The target is GldC, a gliding motility protein from Saprospirales. Its site offers a binder an exposed β-strand edge and, beside it, a largely hydrophobic sheet surface bordered by charged loops.

Target sequence: MGNSKKNDYITLEIELDDKKMPSKINWSASGQRNEEAQSDEVKAFFLTMFDAKSRDTLEIDLWTTKMQIIEMDRFVFQSLNALTKLYIRSTNNRQLAEQMQQFVQYFGQKTEIIK

The starting design is a 94-residue minibinder: GPKRKLSITLVFNSDDDAIEFILSIELDEEELKELVEAFEALPEDENDEDSELEVVDGKALVLRIRSKDGSLTEQQKAYIRVFANNALRVSIDL

Backbone model:
């Protein structure tokens, strides 16, 4: 009875227009103990998974037709920063993580997200 | 134009580290027939116990794929590619 609540899930619901282009994306995720499930609208996602046998990365990404270039710049900037944090947390390779952060800083300056 | 619902659900089972991919798309009758035919054109793998394809209520196709040992077989990747090519504008590196 309680054991059926151990599965966690993430759902991406995508509305497609008559040209099969994404027009709206909602995400939802199972709630943890004592918390309600979460859901909200997003304009883009980038999902990657490392295959244990082939050691290739599966990648799925979509964005809605209403995503602006400046919003895509911000999305990519934030995603690059998240990858840098993941890399240092998982490998402790501080030297390479610092090089990654330098590029993230450069990206943010060139896209005018940071000053 | 009519809106279609597409969903991608990842289910994480902490007990056995399996990930289940549940892909669903609503299609009209002709599109549904074409997609089913595309799946039927794939070579069969009689050892594939972890992939299911179901037509729901005559208007939705649901593909369920359970990874085994943290990996997808070539047949499972082919199912995902057929789904993506007919339902999504997606980038899949396999």
């Amino acid at each position: 009875m309680g054991n059926s609540k151990k599965n966690d899930y993430i759902t991406l619901e995508i509305e497609l227009d008559d040209k099969k282009m994404p027009s709206k994306i909602n995400w939802s995720a199972s709630g943890q103990r004592n918390e309600e499930a979460q859901s909200d609208e997003v304009k883009a996602f980038f999902l990657t998974m490392f295959d244990a046998k082939s050691r290739d990365t599966l990648e799925i990404d979509l964005w809605t037709t209403k995503m602006q270039i400046i919003e895509m710049d911000r999305f990519v900037f934030q995603s690059l920063n998240a990858l840098t944090k993941l890399y240092i947390r998982s490998t402790n390779n501080r030297q390479l993580a610092e090089q990654m952060q330098q590029f993230v800083q450069y990206f943010g300056q060139k896209t005018e997200i940071i000053k | 134009g009519p809106k279609r619902k597409l969903s991608i659900t990842l289910v994480f089972n902490s007990d056995d580290d399996a990930i289940e991919f549940i892909l669903s798309i609503e299609l009209d009758e002709e599109e549904l027939k074409e997609l089913v035919e595309a799946f039927e054109a794939l070579p069969e793998d009689e050892n594939d116990e972890d992939s299911e394809l179901e037509v729901v209520d005559g208007k939705a196709l649901v593909l369920r794929i359970r990874s085994k040992d943290g990996s997808l077989t070539e047949q499972q990747k082919a199912y995902i590619r057929v789904f993506a090519n007919n339902a999504l504008r997606v980038s899949i590196d396999l």

The binder's first strand pairs with the backbone of target residues D8 to L16, while its loops reach target D51, L58 and L62. All structures and binding outcomes here come from computation, and none has been measured. Each trial mutates the template, meaning the best design so far, and is compared with it. Mutations always refer to the binder.

Trial 1. What do F12L, D69T and L72W do together? Binder F12 pairs with target D8 and rests on target I10, D69 grazes target A52, and the L72 backbone hydrogen-bonds to target D51.

Result: The variant ranks far lower, with no reliable bound structure. A smaller side chain at 12 or a bulkier one at 72 may spoil the fit.

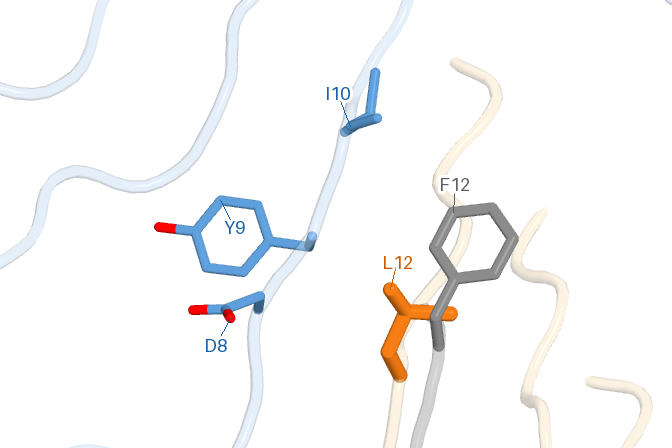
F12L is shown beside target D8, Y9 and I10, with the old side chain gray, the new one orange and target residues blue. Here and below, any dashes link polar atoms that lie close in one sampled model; the text counts only contacts that most of the models share.

Trial 2. Binder I8 pairs with target L12 and lies against target I14, while L10 pairs with target I10. How do I8R and L10I fare?

Result: They are predicted to diminish binding severely, and the binder's placement becomes uncertain. Burying arginine's charge among hydrophobic side chains is a likely cost.

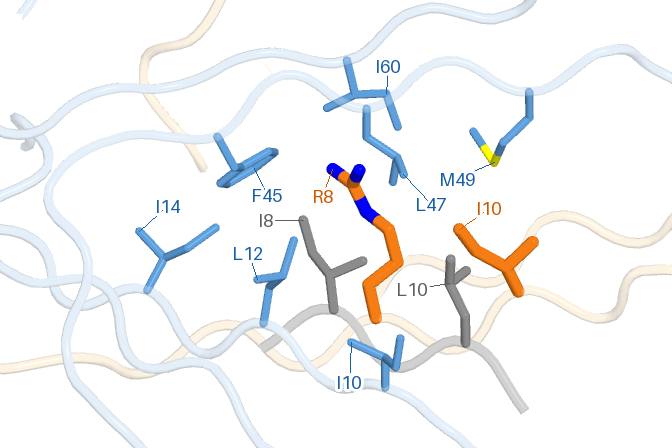
I8R and L10I appear among target I10, L12, I14 and L47.

Trial 3. What follows from K5N and L6E? Binder K5 leans on target E15, and L6 meets target I14 through both backbone and side chain.

Result: The variant underperforms badly in silico, yielding no dependable complex. Glutamate probably suits the greasy surface of target I14 poorly, though asparagine, a weak strand former, may contribute.

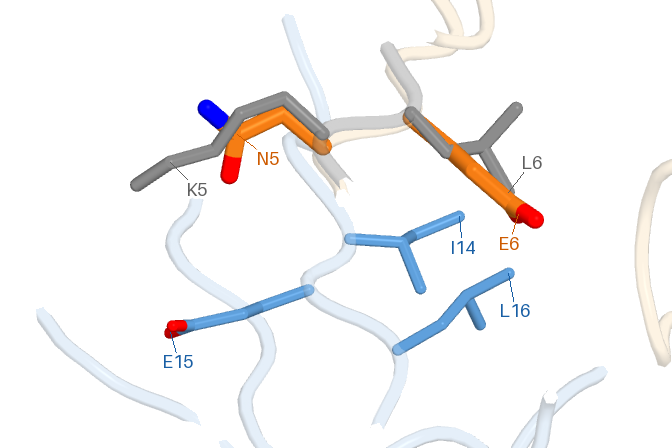
L6E and K5N are drawn with target I14, E15 and L16.

Trial 4. Binder P2 brushes target L16, I8 sits by target L12 and I14, and D93 skims target T57 to E59. What happens with P2F, I8T and D93T?

Result: The modelled interaction gets much weaker, with no trustworthy arrangement. Threonine may cover target I14 less well than isoleucine, but the mutations cannot be judged separately.

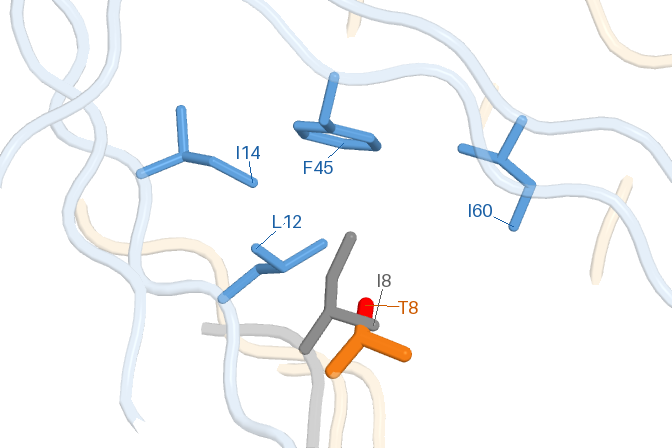
I8T is seen near target L12, I14, F45 and I60.

Trial 5. How do K5L and D93S compare with the template, where K5 contacts target E15 and D93 lightly meets target T57 to E59?

Result: They are predicted to boost binding, and both enter the template. L5 rests against target E13, and S93 makes a backbone hydrogen bond with target E59. Leucine may steady the strand, and losing aspartate may ease repulsion from that glutamate at 59.

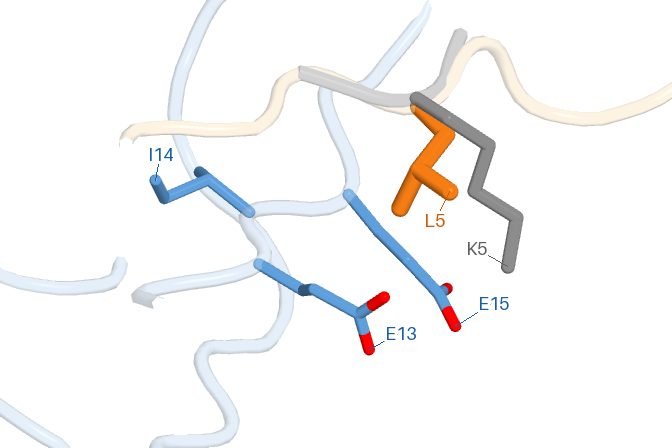
K5L lies alongside target E13, I14 and E15.

Trial 6. Binder L10 now contacts target L47 as well as I10, and L88 touches target L16. What is the effect of L10I and L88V?

Result: The ranking is about level, so the template stays. Position 10 keeps its backbone pairing but loses contact with target L47, and V88 shifts to target P22. These conservative swaps seem to be tolerated.

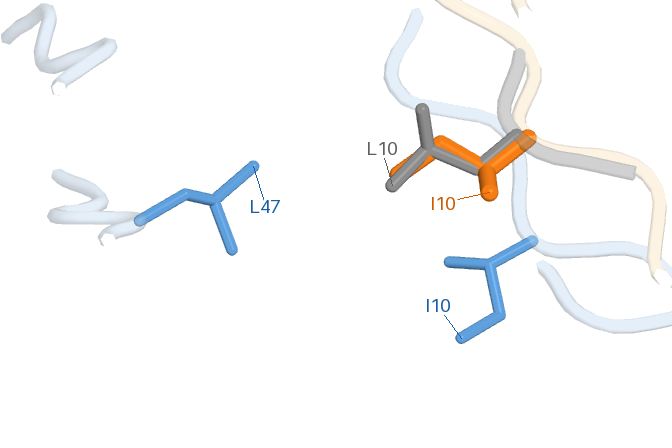
L10I is shown with target I10 and L47.

Trial 7. What about F12L with L88M? Binder F12 lies against target D8 and I10, and L88 against target L16.

Result: The pair is predicted to weaken binding. Binder L12 holds target D8 but loses target I10, and M88 only grazes target L16 and L62. Looser hydrophobic packing at either position could be responsible.

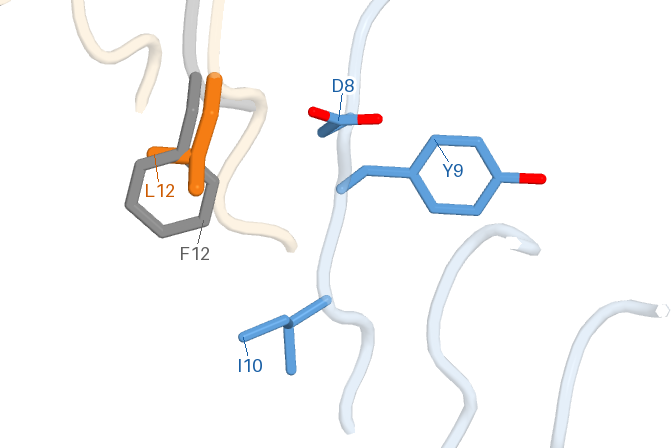
F12L appears next to target D8, Y9 and I10.

Trial 8. Binder K3 brushes target E15 and L16, G70 bonds to the backbone of target A52, and S71 hydrogen-bonds to target D51 and touches target K53. How do K3L, G70A and S71D perform?

Result: They underperform by a wide margin in silico. L3 reaches target D17, but A70 loses the backbone bond, D71 sits near the equally negative target D51, and L88 leaves target L16. Repulsion and a distorted loop are plausible causes.

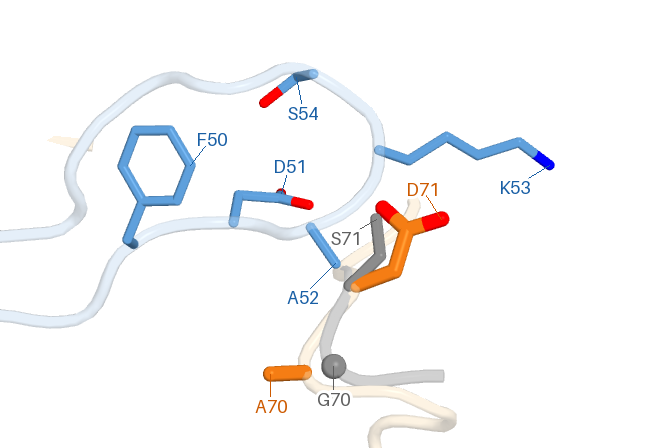
S71D and G70A are drawn beside target F50 through S54.

Trial 9. What comes of L72I and S91N? Binder L72 bonds through its backbone to target D51 and rests on target L58, while S91 hardly reaches target D61.

Result: Predicted binding is essentially unchanged, and neither is kept. I72 retains the bond without the packing, and N91 remains peripheral. The loop apparently accepts another aliphatic residue of equal size.

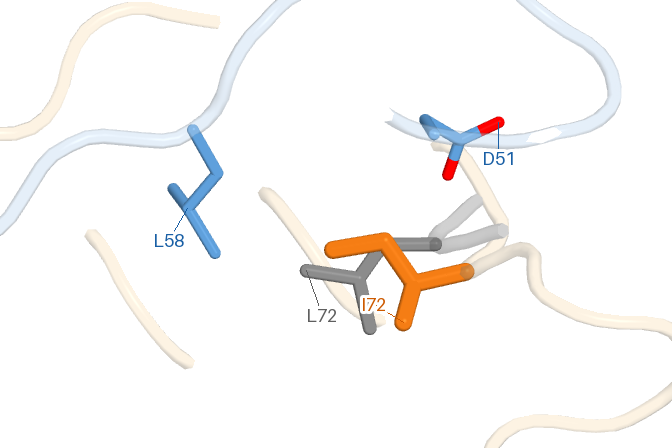
L72I is seen with target D51 and L58.

Trial 10. The side chain of binder L6 covers target I14 and L16, and that of L10 meets target L47. Where do L6R and L10K rank?

Result: Far lower, and no convincing complex emerges. Both put charges on the strand's hydrophobic face, where shedding water is probably too costly.

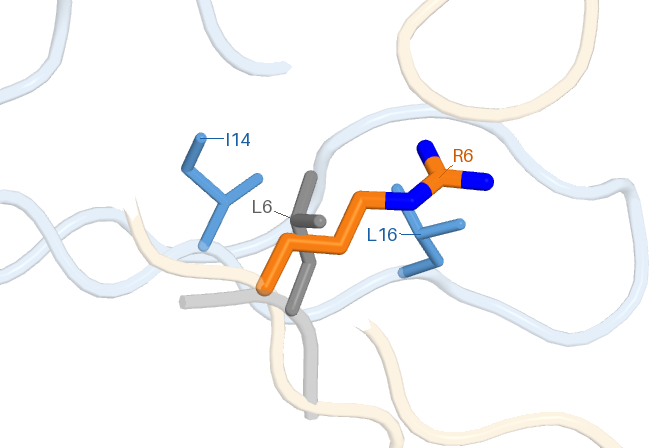
L6R appears beside target I14 and L16.

Trial 11. What do S7T and K33E change? Binder S7 skims target T11 to E13, and K33, in the first helix, has no lasting target contact.

Result: The modelled interaction holds about steady, and the template stands. T7 remains marginal and E33 stays out of contact, which likely explains the indifference.

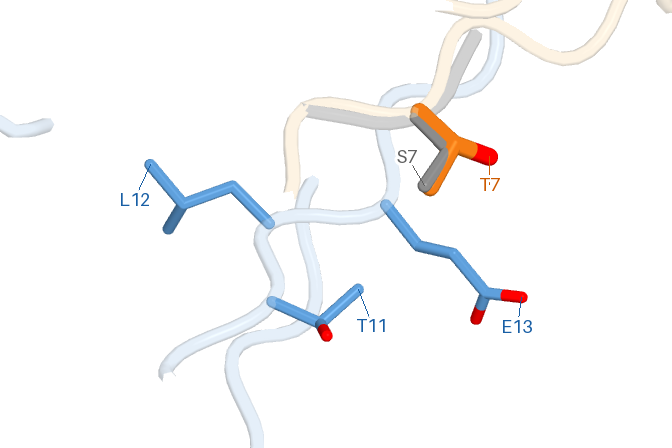
S7T is shown along target T11, L12 and E13.

Trial 12. Binder E31 grazes target K20, D69 forms a salt bridge with target K53, and L72 engages target D51 and L58. How do E31L, D69A and L72Q fare?

Result: They are predicted to weaken binding greatly, leaving the docking uncertain. Alanine cannot make the salt bridge, and polar glutamine may be a poor partner for target L58.

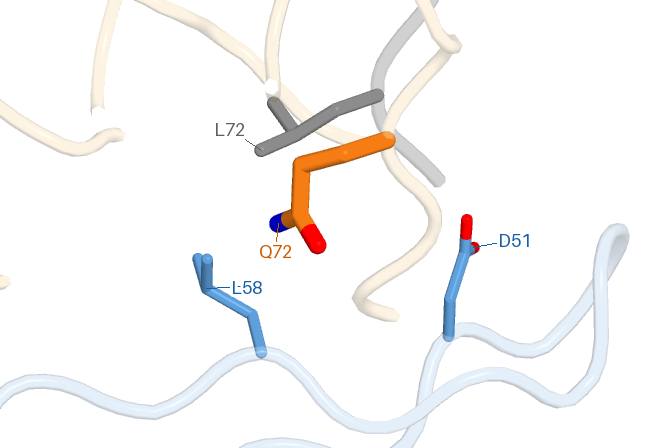
L72Q is drawn near target D51 and L58.

Trial 13. What happens with L72G and R89Y, given that binder L72 contacts target D51 and L58, and R89 lies on target M21?

Result: The design ranks far lower and cannot be placed reliably. Glycine removes a hydrophobic side chain and may loosen the loop, while tyrosine may fit poorly where flexible arginine lay.

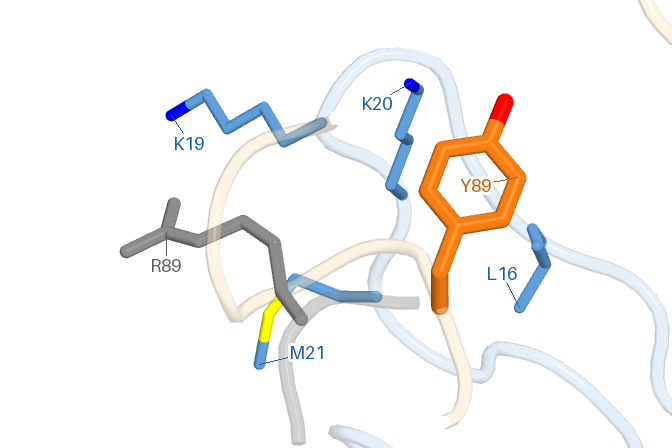
R89Y, overlaid on the template's pose, is shown with target L16, K19, K20 and M21.

Trial 14. Binder L10 touches target I10 and L47, and the terminal L94 rests on target L58. What follows from L10Y and L94V?

Result: The variant roughly ties in silico and is not adopted. Y10 keeps the strand pairing without target L47, and V94 still meets target L58. New contacts from F12 and N13 to target Y9 and N7 may offset G70's lost bond to target A52.

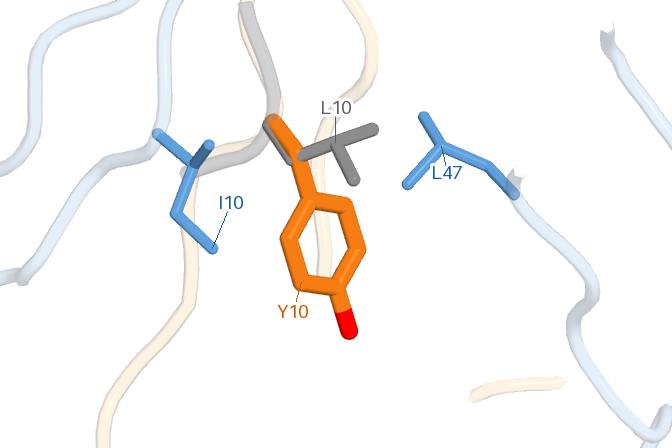
L10Y appears with target I10 and L47.

Trial 15. How do L10I, L72I and A87V behave together? Binder L10 contacts target I10 and L47, L72 contacts target D51 and L58, and A87, in the second helix, brushes target L16 and K20.

Result: They outperform the template in silico, and all are carried forward. Both isoleucines keep their backbone bonds, I72 still meets target L58, and V87 stays marginal. Binder I92 now rests on target I60, and R4 no longer sits near the like-charged target K20. A subtle repositioning may help, but the contacts single out no mutation.

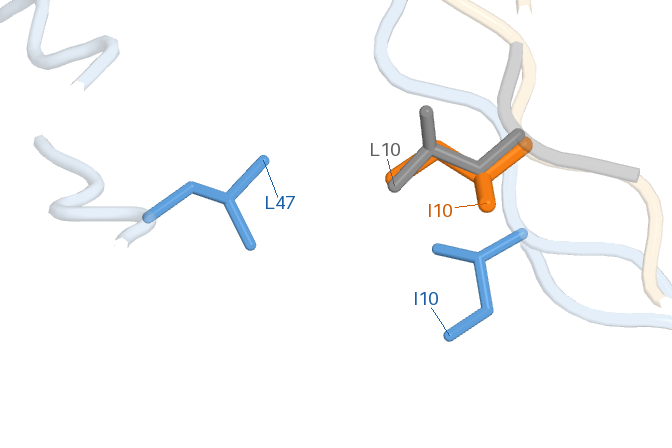
L10I is seen beside target I10 and L47.

Trial 16. Binder V11 touches target N7, G70 bonds to target A52, and L94 now only skims target L58. What is the effect of V11I, G70L and L94V?

Result: The modelled interaction gets weaker. I11 adds target Y9, L70 keeps its bond, and V94 grazes target D56. However, binder I72, L88 and I92 lose their packing against target L58, L16 and I60, respectively. That may outweigh gains such as a salt bridge from K77 to target D56.

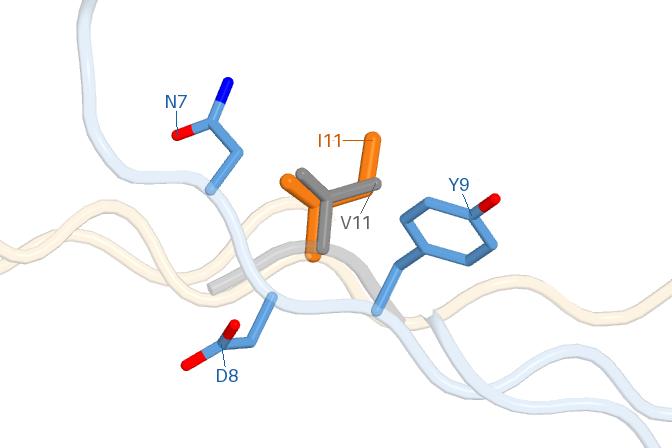
V11I is drawn with target N7, D8 and Y9.

Trial 17. What do A84L and L88V do? Binder A84, in the second helix, makes no stable target contact, while L88 lies against target L16 and L62.

Result: They are predicted to strengthen binding and join the template. L84 reaches target I60, and V88 adds target P22 to its predecessor's contacts. The longer side chain plausibly fills unused hydrophobic space as the shorter one settles nearby.

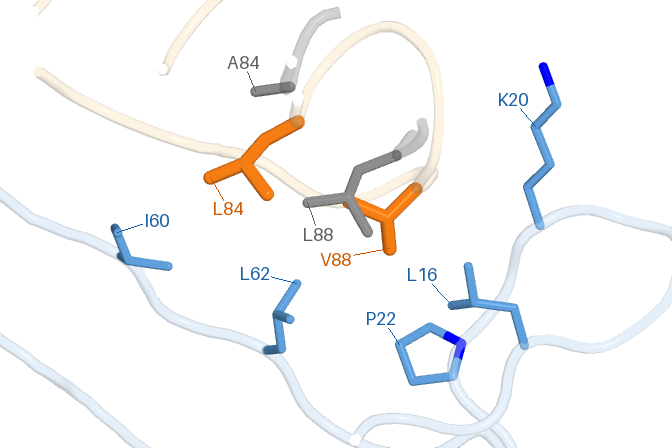
L88V and A84L appear among target L16, P22, I60 and L62.

Trial 18. Binder T9 touches and hydrogen-bonds to target T11, and G70 pairs with the backbone of target A52. How do T9D and G70L compare?

Result: They rank lower and are dropped. D9 preserves the contacts with target T11, but L70 loses the backbone bond, although N13 and F21 gain contacts with target N7 and L58. Aspartate is a poor strand former, and the loop may prefer glycine's flexibility.

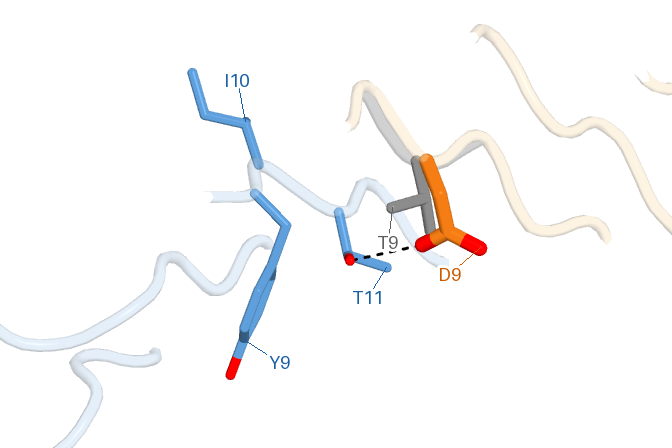
T9D is shown next to target Y9, I10 and T11.

The best design comes from trial 17 and carries K5L, L10I, L72I, A84L, A87V, L88V and D93S. It ranks far higher than the start, and its interface is predicted with confidence.

Final sequence: GPKRLLSITIVFNSDDDAIEFILSIELDEEELKELVEAFEALPEDENDEDSELEVVDGKALVLRIRSKDGSITEQQKAYIRVFLNNVVRVSISL

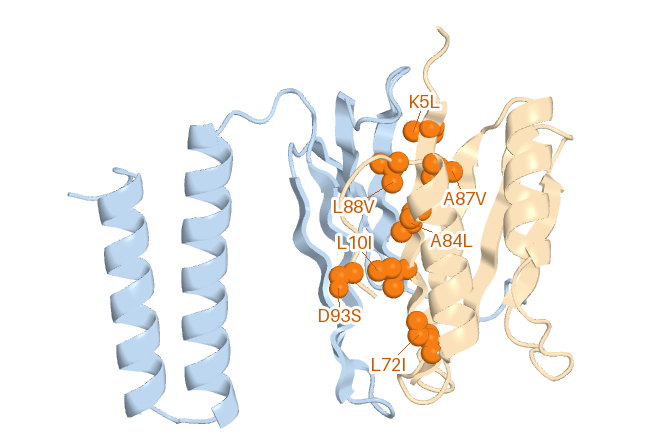
The whole final complex shows the target in pale blue and the binder in pale orange, with side chains that differ from the start as orange spheres.

The predictions favor a binder strand paired along target D8 to L16, with hydrophobic residues on one face: leucine at 6, isoleucine at 8 and phenylalanine at 12. Position 10 is more forgiving, accepting leucine, isoleucine or tyrosine. At the loop around target D51 to K53, they favor binder G70 and S71, followed by leucine or isoleucine at 72 to meet target L58.

They also favor aliphatic side chains at binder 84, 88 and 90 to cover target L16, P22, I60 and L62, with R89 lying along target K20 and M21. Leucine at 5 and serine at 93, near target E13 and E59, are favored as a pair.

Because the mutations come in groups, the warnings are inferences. The predictions disfavor charges on the strand's hydrophobic face, an acid beside target D51, replacing binder G70, shrinking binder F12, and a polar, tiny or very bulky residue at binder 72.